# Designing a minibinder against the Tir chaperone CesT

The target is the Tir chaperone protein (CesT) from Caballeronia, or possibly one domain of it. Its binding site is an exposed helical face bordered by loops and strands. The binder is a 65-residue minibinder with an N-terminal loop and two helices. All structures and binding effects here are computed predictions, not measurements.

Target sequence: MQEWHKALLTDFCEVVDIPASDQVLSGGSIDVDGFSVDFLDLEDDESALYVNFHYGIVTAGRTYTVFRLLLEANLLVYAKDDARLGLDPSTGGVILFLRFSEDAGLDGEQLSDILSHYADHARYWRTQIFEASDEMYEGVARGDYTWLQV

Starting binder: QDYSKFGVDLTEEEYEELIEMASSIIEHFKEKEKKSGSKDSKITARDIIENVEFLKEILEYYLNN

The two are predicted to dock like this:
Amino acid sequence: MQEWHKALLTDFCEVVDIPASDQVLSGGSIDVDGFSVDFLDLEDDESALYVNFHYGIVTAGRTYTVFRLLLEANLLVYAKDDARLGLDPSTGGVILFLRFSEDAGLDGEQLSDILSHYADHARYWRTQIFEASDEMYEGVARGDYTWLQV
Amino acid sequence: QDYSKFGVDLTEEEYEELIEMASSIIEHFKEKEKKSGSKDSKITARDIIENVEFLKEILEYYLNN
């Protein structure tokens, strides 16, 4: 349960060449390609490791499209992975929540590859939605969903 | 918390559209949760339901405030 989380995270830290500090192993944050990532274990789901991947902060004026995309992403992302996009309303932060089952038998290299993949996905959100020009954003608002695919 | 900055640029109609969409997604995954054969699939469906219910609560807060 908690020990298999520590083993996985220790293996991950070795793969990516960072210290397996008490902060990482106790729910601290790391940086993945410019995005903050948290590791969590939940008391009522000890067979899984949860990951919070912070995508960015919603800019005022784009709220409708962001909510629509968050709602739709939960449908699309679920179909491919045990993943969902949500919102921290206190900050406006868009967060990808990932769930990894112990039964999946992940190692640190696989976890590293998965987090790099979602860093690419987060970068598309940053560039196409959070920081995009009004012209690009207008295309997203009309329902061009190509960056919702994982 | 400072929810007001999130909702300032939506019309009442836009909130209602998003709330309806959230409700439809919740119903969809409630059916998937019932029909799921595995513990992991039930947990994933439940987590999605809870996440979308939270998004819906935010939208309802802004619609009424």

At the start, the binder's loop lies near target Gly61 to Thr63 and Pro89. Helix 1 runs along target Tyr64, Phe67, Leu71 and Leu75, while helix 2 meets Phe67, Asn74, Arg84 and Pro89. Each candidate adds mutations to the incumbent, the best binder so far, and is compared with it.

## 1. A22M+F54R

With A22M+F54R installed, the binder is predicted to be inferior, so the starting design remains the incumbent. Binder Ala22 in helix 1 sits against target Leu71, and Phe54 in helix 2 rests on target Pro89. The mutant cannot be placed reliably on the target. Methionine may crowd a small space, or arginine may be a poor substitute for an aromatic ring against proline.

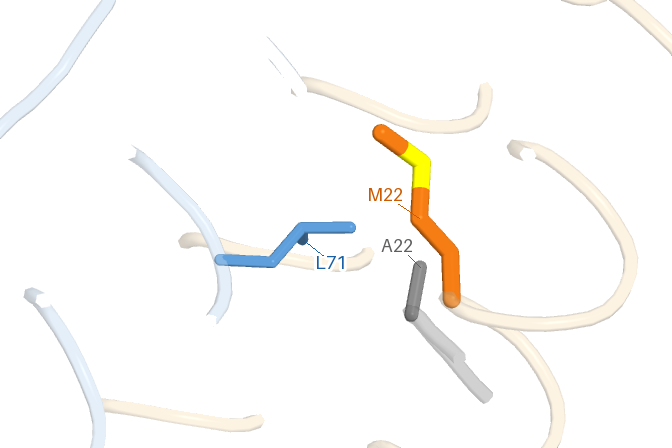
A22M beside target Leu71, with the old side chain gray, the new one orange and target residues blue. In every panel, a dashed line is a polar contact in that particular model; some don't hold up in repeat predictions, and the text doesn't count them.

## 2. L10M+K32R+T44R

Benchmarked against the incumbent, L10M+K32R+T44R ranks higher for predicted binding and becomes the new incumbent. In the binder's loop, Met10 keeps leucine's contacts with target Thr63 and Tyr64 and also reaches Phe67. Binder Arg32 gives up lysine's faint contact with target Tyr78, Arg44 only grazes that ring as threonine did, and Phe29 slips off it. The flexible methionine's reach could help, but no mutation can be credited individually.

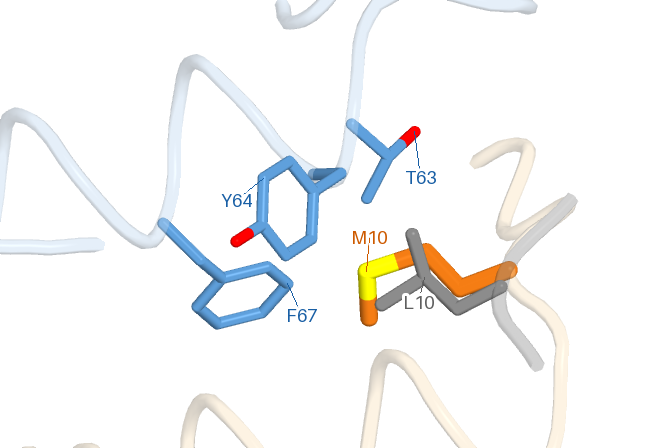
L10M with target Thr63, Tyr64 and Phe67.

## 3. L18Q+F29E

What L18Q+F29E does to predicted binding is reduce it sharply, and the incumbent stays. Binder Leu18 nestles among target Tyr64, Phe67, Arg68 and Leu71, while Phe29, farther along helix 1, covers target Leu75. No trustworthy complex emerges for the mutant. Both mutations put polar groups against largely nonpolar surface, where shedding water is probably costly.

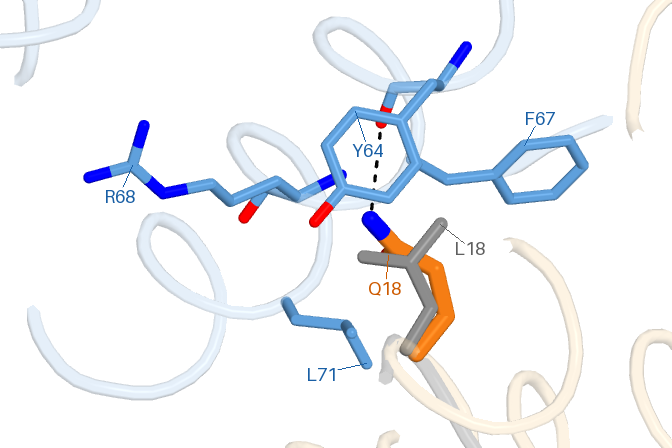
L18Q among target Tyr64, Phe67, Arg68 and Leu71.

## 4. M10A+I48T

The predicted binding outcome for M10A+I48T is a gain, and this candidate takes over as incumbent. Binder Ala10 gives up methionine's hold on target Thr63, Tyr64 and Phe67, merely brushing Tyr64. In helix 2, Thr48 trades isoleucine's packing against target Asn74 for light contact with Asn74, Tyr78 and Arg84.

Elsewhere, binder Phe6 gains a backbone hydrogen bond to target Thr63, Asp9 bonds to the backbone of target Arg62, and Phe29 returns to Tyr78. The smaller side chains may let their neighbors settle more closely.

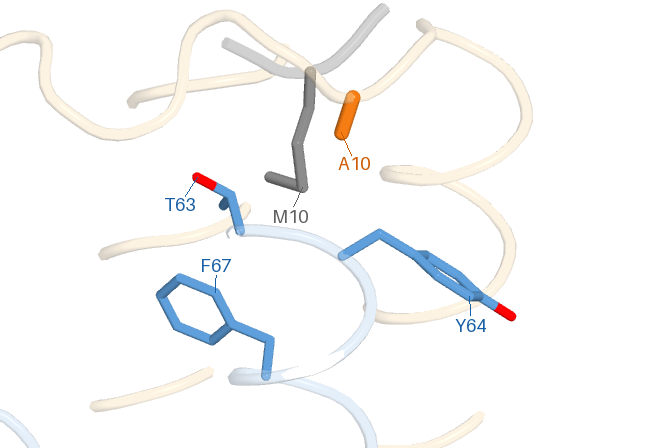
M10A with target Thr63, Tyr64 and Phe67.

## 5. E14D

The expected effect of E14D is that binding gets weaker, so the incumbent is kept. Both glutamate and aspartate at this helix 1 position lie against target Tyr64. Binder Asp9 and Ala10 gain contacts with Tyr64, but Asp9 loses its hydrogen bond to target Thr63, Glu17 leaves Tyr64, and Leu18 leaves Phe67. Since the charge is unchanged, aspartate's shorter reach or weaker preference for helices may be what unsettles the region.

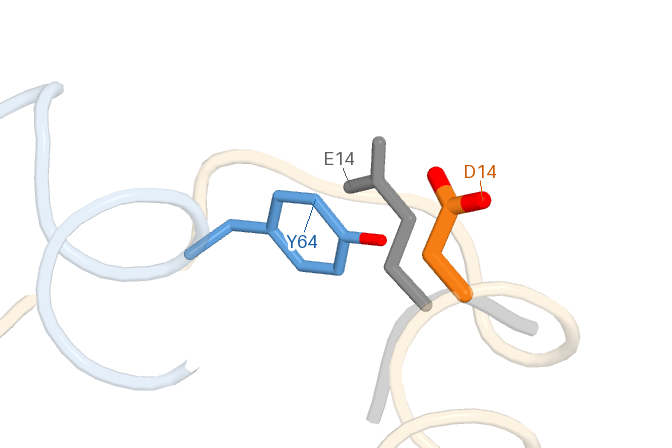
E14D beside target Tyr64.

## 6. L18Y+D47E

With L18Y+D47E installed, the binder is expected to be far inferior, and neither mutation is kept. Binder Leu18 fits among target Tyr64, Phe67, Arg68 and Leu71. Asp47 in helix 2 touches target Arg84 but lies close to the like-charged Asp82. The mutant's position on the target is too uncertain to interpret. Tyrosine may be too bulky for the leucine's space, and glutamate retains the negative charge.

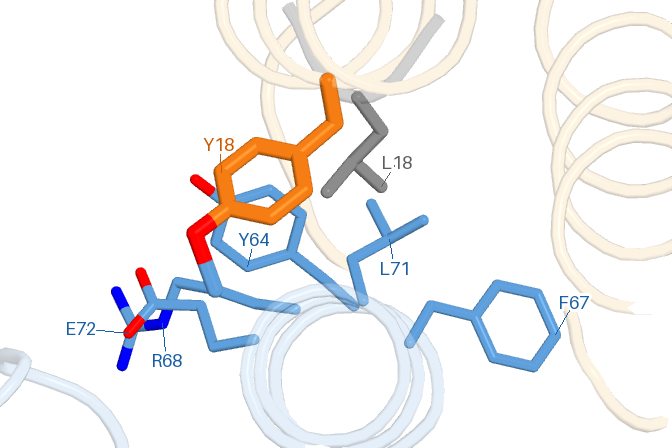
L18Y with target Tyr64, Phe67, Arg68, Leu71 and Glu72.

## 7. S4N+V52T

Against the incumbent, S4N+V52T ranks lower for predicted binding and is dropped. Binder loop position 4 makes no lasting target contact as either residue. In helix 2, Val52 lies against target Asn74, whereas the similarly shaped but more polar threonine only skims Asn74 and Leu71.

Binder Thr48 picks up Asn74, and Gly7 replaces Phe6 as a backbone partner of target Thr63, while Asp9 loses its bond to Arg62. Looser packing at 52 is a plausible cause, though the loop mutation may contribute.

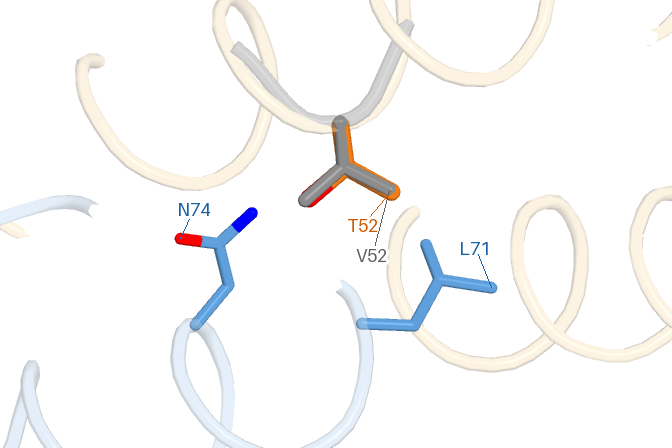
V52T near target Leu71 and Asn74.

## 8. F6Y+M21L

F6Y+M21L reduces predicted binding, leaving the incumbent in place. Binder Tyr6 keeps the backbone hydrogen bond to target Thr63 but loses phenylalanine's packing against Val58 and Leu87. In helix 1, Leu21 holds target Leu71 but lacks methionine's contact with Glu72. The added hydroxyl may suit the nonpolar surroundings of position 6 poorly, although this pair alone cannot assign the loss.

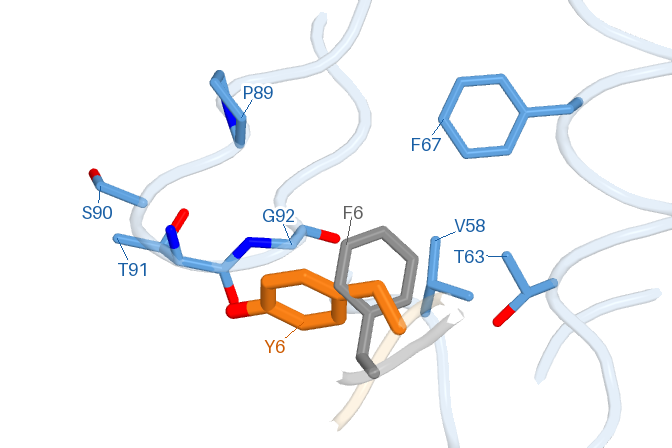
F6Y with target Val58, Thr63, Phe67 and the Pro89 to Gly92 stretch.

## 9. L18Y+L59W

For L18Y+L59W, the computed binding outcome is a large loss, and the incumbent stands. Binder Leu18 and Leu59 converge on target Phe67 from different helices, with Leu18 also meeting Tyr64, Arg68 and Leu71. The mutant yields no dependable bound arrangement. Larger rings probably overfill this region, and L18Y has now fared badly alongside two different mutations.

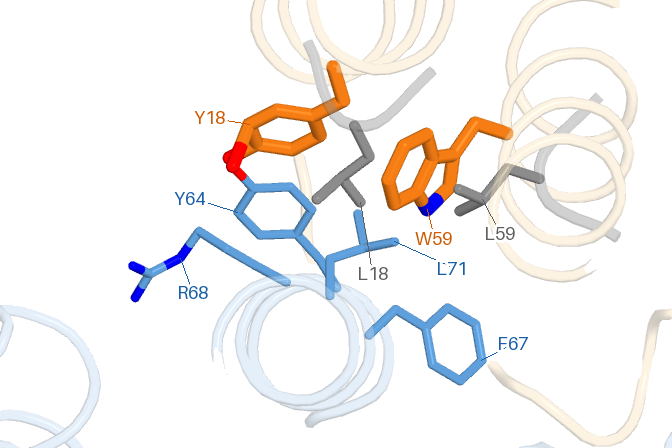
L18Y and L59W with target Tyr64, Phe67, Arg68 and Leu71.

## 10. G7P+E14L+R32F

The predicted effect of G7P+E14L+R32F is that binding gets much weaker, so none of the three is carried forward. Binder Pro7 makes a backbone hydrogen bond to target Thr63, which glycine only brushed, but Phe6 loses its own. Leu14 still meets target Tyr64 as glutamate did, while binder Glu17 loses its hydrogen bond to that residue. Phe32 fails to keep arginine's contact with target Tyr78, and Arg44 also leaves it. Proline may constrain the loop, but the losses span both ends of the interface.

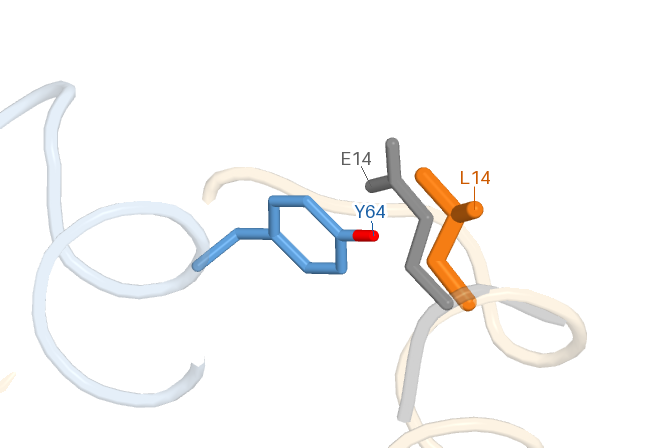
E14L beside target Tyr64.

## 11. D2L+E14W+M21Y

With D2L+E14W+M21Y installed, the binder is modelled as far inferior, and the incumbent carries on. Binder Asp2 has no persistent target partner, while Glu14 lies against target Tyr64 and Met21 against Leu71 and Glu72. The mutant has no credible docked structure. Replacing slender side chains with bulky rings on the contact face of helix 1 may hold it away from the target.

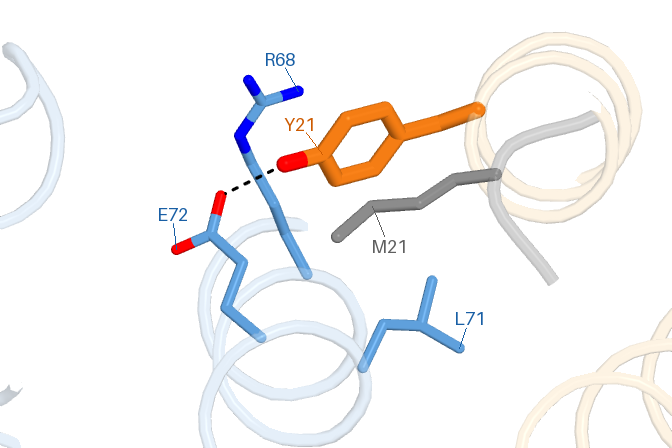
M21Y with target Arg68, Leu71 and Glu72.

## 12. T48I

Compared with the incumbent, T48I ranks lower for predicted binding, so threonine stays. Restoring binder Ile48 replaces light contacts with target Asn74, Tyr78 and Arg84 by firmer packing against Tyr78. Yet binder Phe6 loses its backbone bond to target Thr63, and Asp9 no longer presses against that residue. This reversal suggests that I48T contributes to candidate 4's gain, perhaps because a smaller residue lets the whole binder seat better.

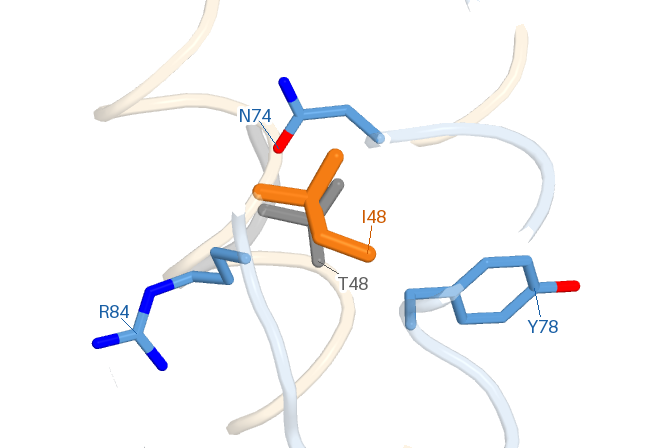
T48I with target Asn74, Tyr78 and Arg84.

## 13. D47L

What D47L does to predicted binding is improve it, making this candidate the incumbent. Binder Leu47 keeps aspartate's contact with target Arg84 while removing a negative charge near target Asp82. Binder Arg44 now forms a salt bridge with Asp82. Relief of repulsion and the new charge pair probably explain the gain, with leucine well suited to lying along the hydrocarbon part of Arg84.

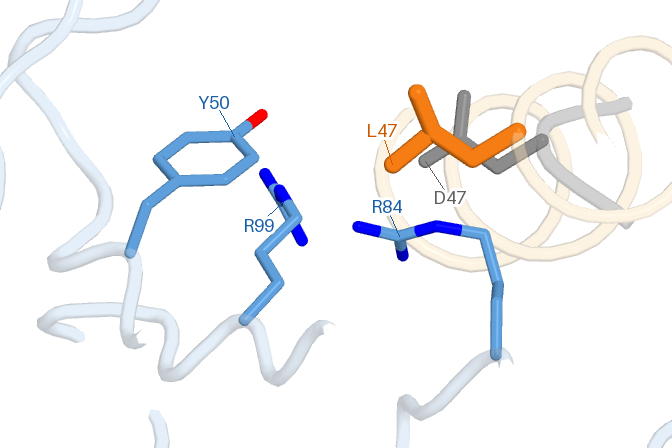
D47L with target Tyr50, Arg84 and Arg99.

## 14. D9R+F54L

The computed binding outcome for D9R+F54L is a loss, and the pair is discarded. Binder Asp9 hydrogen-bonds to target Thr63 and the backbone of Gly61 and Arg62, whereas arginine only grazes Thr63 and Tyr64. Leu54 preserves phenylalanine's contact with target Pro89. Elsewhere, binder Glu17 loses its bond to Tyr64, and Arg44 approaches the like-charged target Arg99. The lost loop bonds look the likelier cause, though F54L is not tested separately.

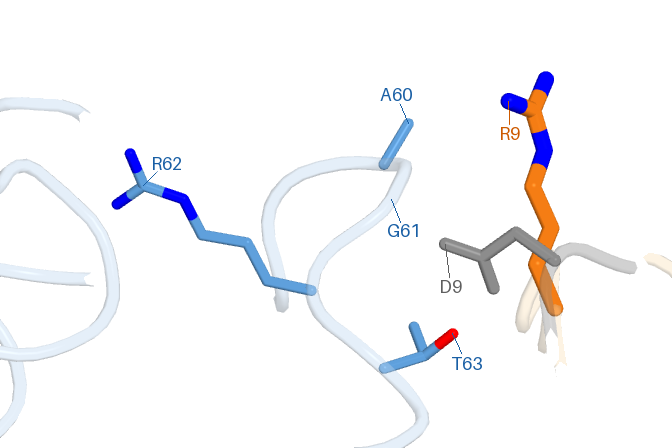
D9R beside target Ala60, Gly61, Arg62 and Thr63.

## 15. M21L

The expected effect of M21L is that binding gets neither appreciably stronger nor weaker, so the incumbent keeps methionine. Binder Leu21 retains target Leu71 and gives up Glu72, suggesting that the hydrophobic contact is the one that matters. This also points to F6Y as the liability in candidate 8, although that candidate lacks D47L.

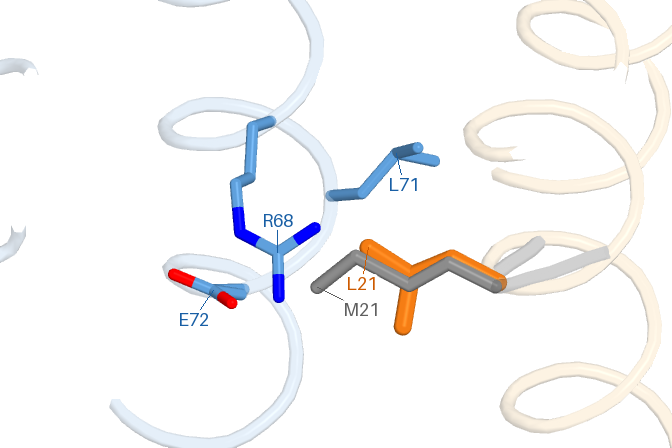
M21L with target Arg68, Leu71 and Glu72.

## 16. K5H+D9R+A10M

With K5H+D9R+A10M installed, the binder is predicted to be inferior, and the incumbent is retained. Binder His5 bonds to the backbone of target Thr91 and lies against Thr91 and Gly92, where lysine only skimmed nearby residues. Met10 adds target Tyr64 to alanine's contact with Thr63. However, Arg9 has none of aspartate's contacts, Phe6 loses its bond to Thr63, and Leu18 leaves target Phe67. The new contacts apparently cannot offset those losses.

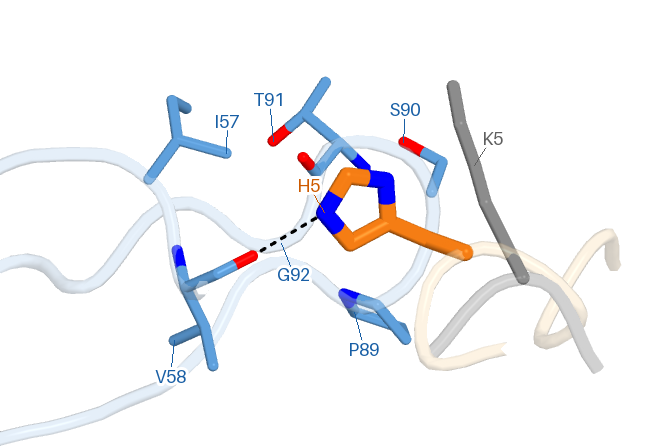
K5H with target Ile57, Val58 and the Pro89 to Gly92 stretch.

## 17. Y3F+L18G+R32M

Benchmarked against the incumbent, Y3F+L18G+R32M ranks far lower for predicted binding and is set aside. Binder Phe3 rests on target Pro89 as tyrosine did, but Met32 loses arginine's contact with Tyr78. Gly18 gives up leucine's packing against target Tyr64, Phe67 and Arg68, only grazing Tyr64 and Leu71. Binder Asp9, Ala10 and Glu14 gain contacts with Tyr64 as Glu17 loses them. Glycine probably leaves a cavity and loosens helix 1, though the other mutations may add to the loss.

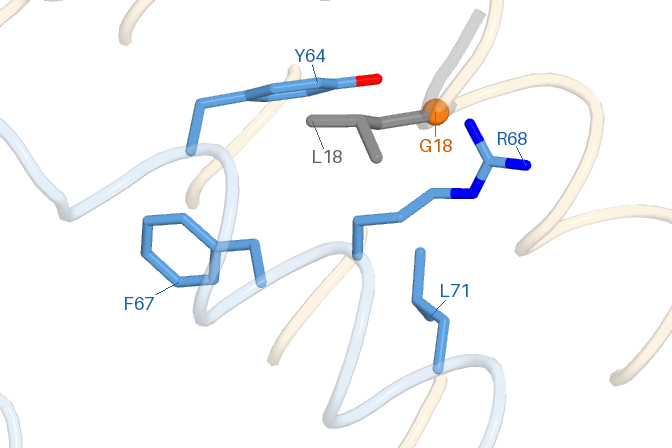
L18G among target Tyr64, Phe67, Arg68 and Leu71.

## 18. A10M+L18I+D40N

A10M+L18I+D40N greatly reduces predicted binding, and the incumbent is unchanged. Binder Met10 extends from target Thr63 to Tyr64 and Phe67. Ile18 keeps Tyr64 and Arg68 but misses Phe67, which binder Ile58 also leaves. In helix 2, neutral Asn40 replaces aspartate's salt bridge to target Arg99 with only glancing contacts. Isoleucine's different branching and the lost charge pair are both plausible causes.

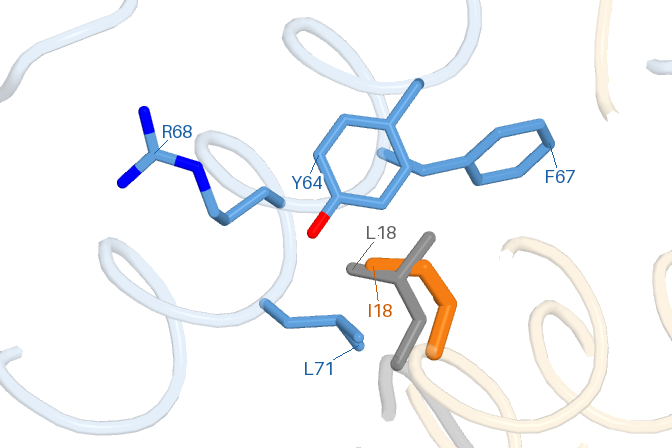
L18I among target Tyr64, Phe67, Arg68 and Leu71.

## 19. D9R

The predicted binding outcome for D9R alone is a loss, so aspartate stays. Binder Arg9 still touches target Gly61 but makes none of the hydrogen bonds to Gly61, Arg62 or Thr63. Binder Tyr15, Glu17 and Leu18 also lose packing against target Thr63, Tyr64 and Phe67, respectively. A short carboxylate can accept hydrogen bonds from backbone amides, which arginine's side chain cannot. This probably contributes to the losses in candidates 14 and 16 too.

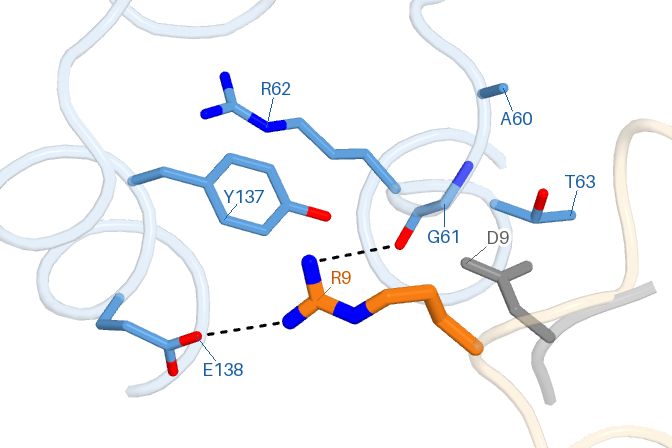
D9R with target Ala60 to Thr63, Tyr137 and Glu138.

## The final design

The best design overall is candidate 13, which differs from the start by L10A+K32R+T44R+D47L+I48T. Its predicted binding is far better than the starting binder's, and its interface is modelled with confidence.

Final binder: QDYSKFGVDATEEEYEELIEMASSIIEHFKEREKKSGSKDSKIRARLTIENVEFLKEILEYYLNN

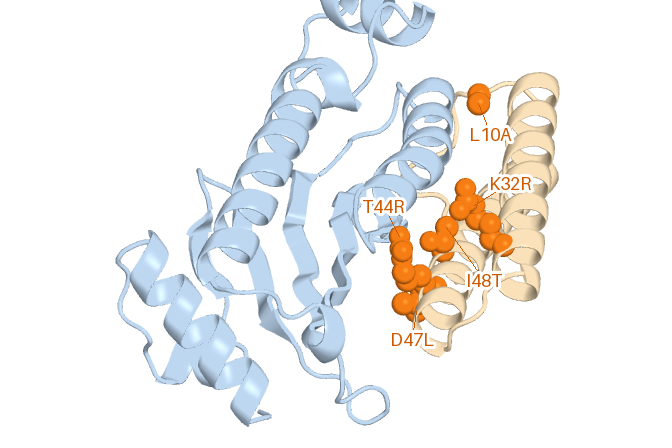
The final complex, with the target pale blue, the binder pale orange and side chains that differ from the start shown as orange spheres.

## What this target wants from a binder

The predictions favor closely fitted hydrophobic side chains around target Phe67 and Leu71. Binder Leu18 appears central: every candidate replacing it fares far worse, although each carries other mutations too. Ala22, Ile25, Leu55, Ile58 and Leu59 complete this patch, and position 21 accepts methionine or leucine. Binder Phe29 covers target Leu75 and Tyr78, while Tyr3 and Phe54 meet Pro89.

In the binder's loop, the models favor phenylalanine at 6 and aspartate at 9, which together hold the target's Val58 to Thr63 stretch. Alanine suffices at 10, and glutamate is preferred at 14 beside target Tyr64.

Along helix 2, the favored design pairs binder Asp40 with target Arg99 and Arg44 with Asp82. It has leucine at 47 against target Arg84, the small threonine at 48, and Asn51 and Val52 against target Asn74.

The predictions argue against a negative charge near target Asp82, arginine at binder position 9, and bulky rings or polar groups in the central hydrophobic patch. Extra contact at one position is worth little if it disturbs the loop's hydrogen bonds or the packing around target Phe67.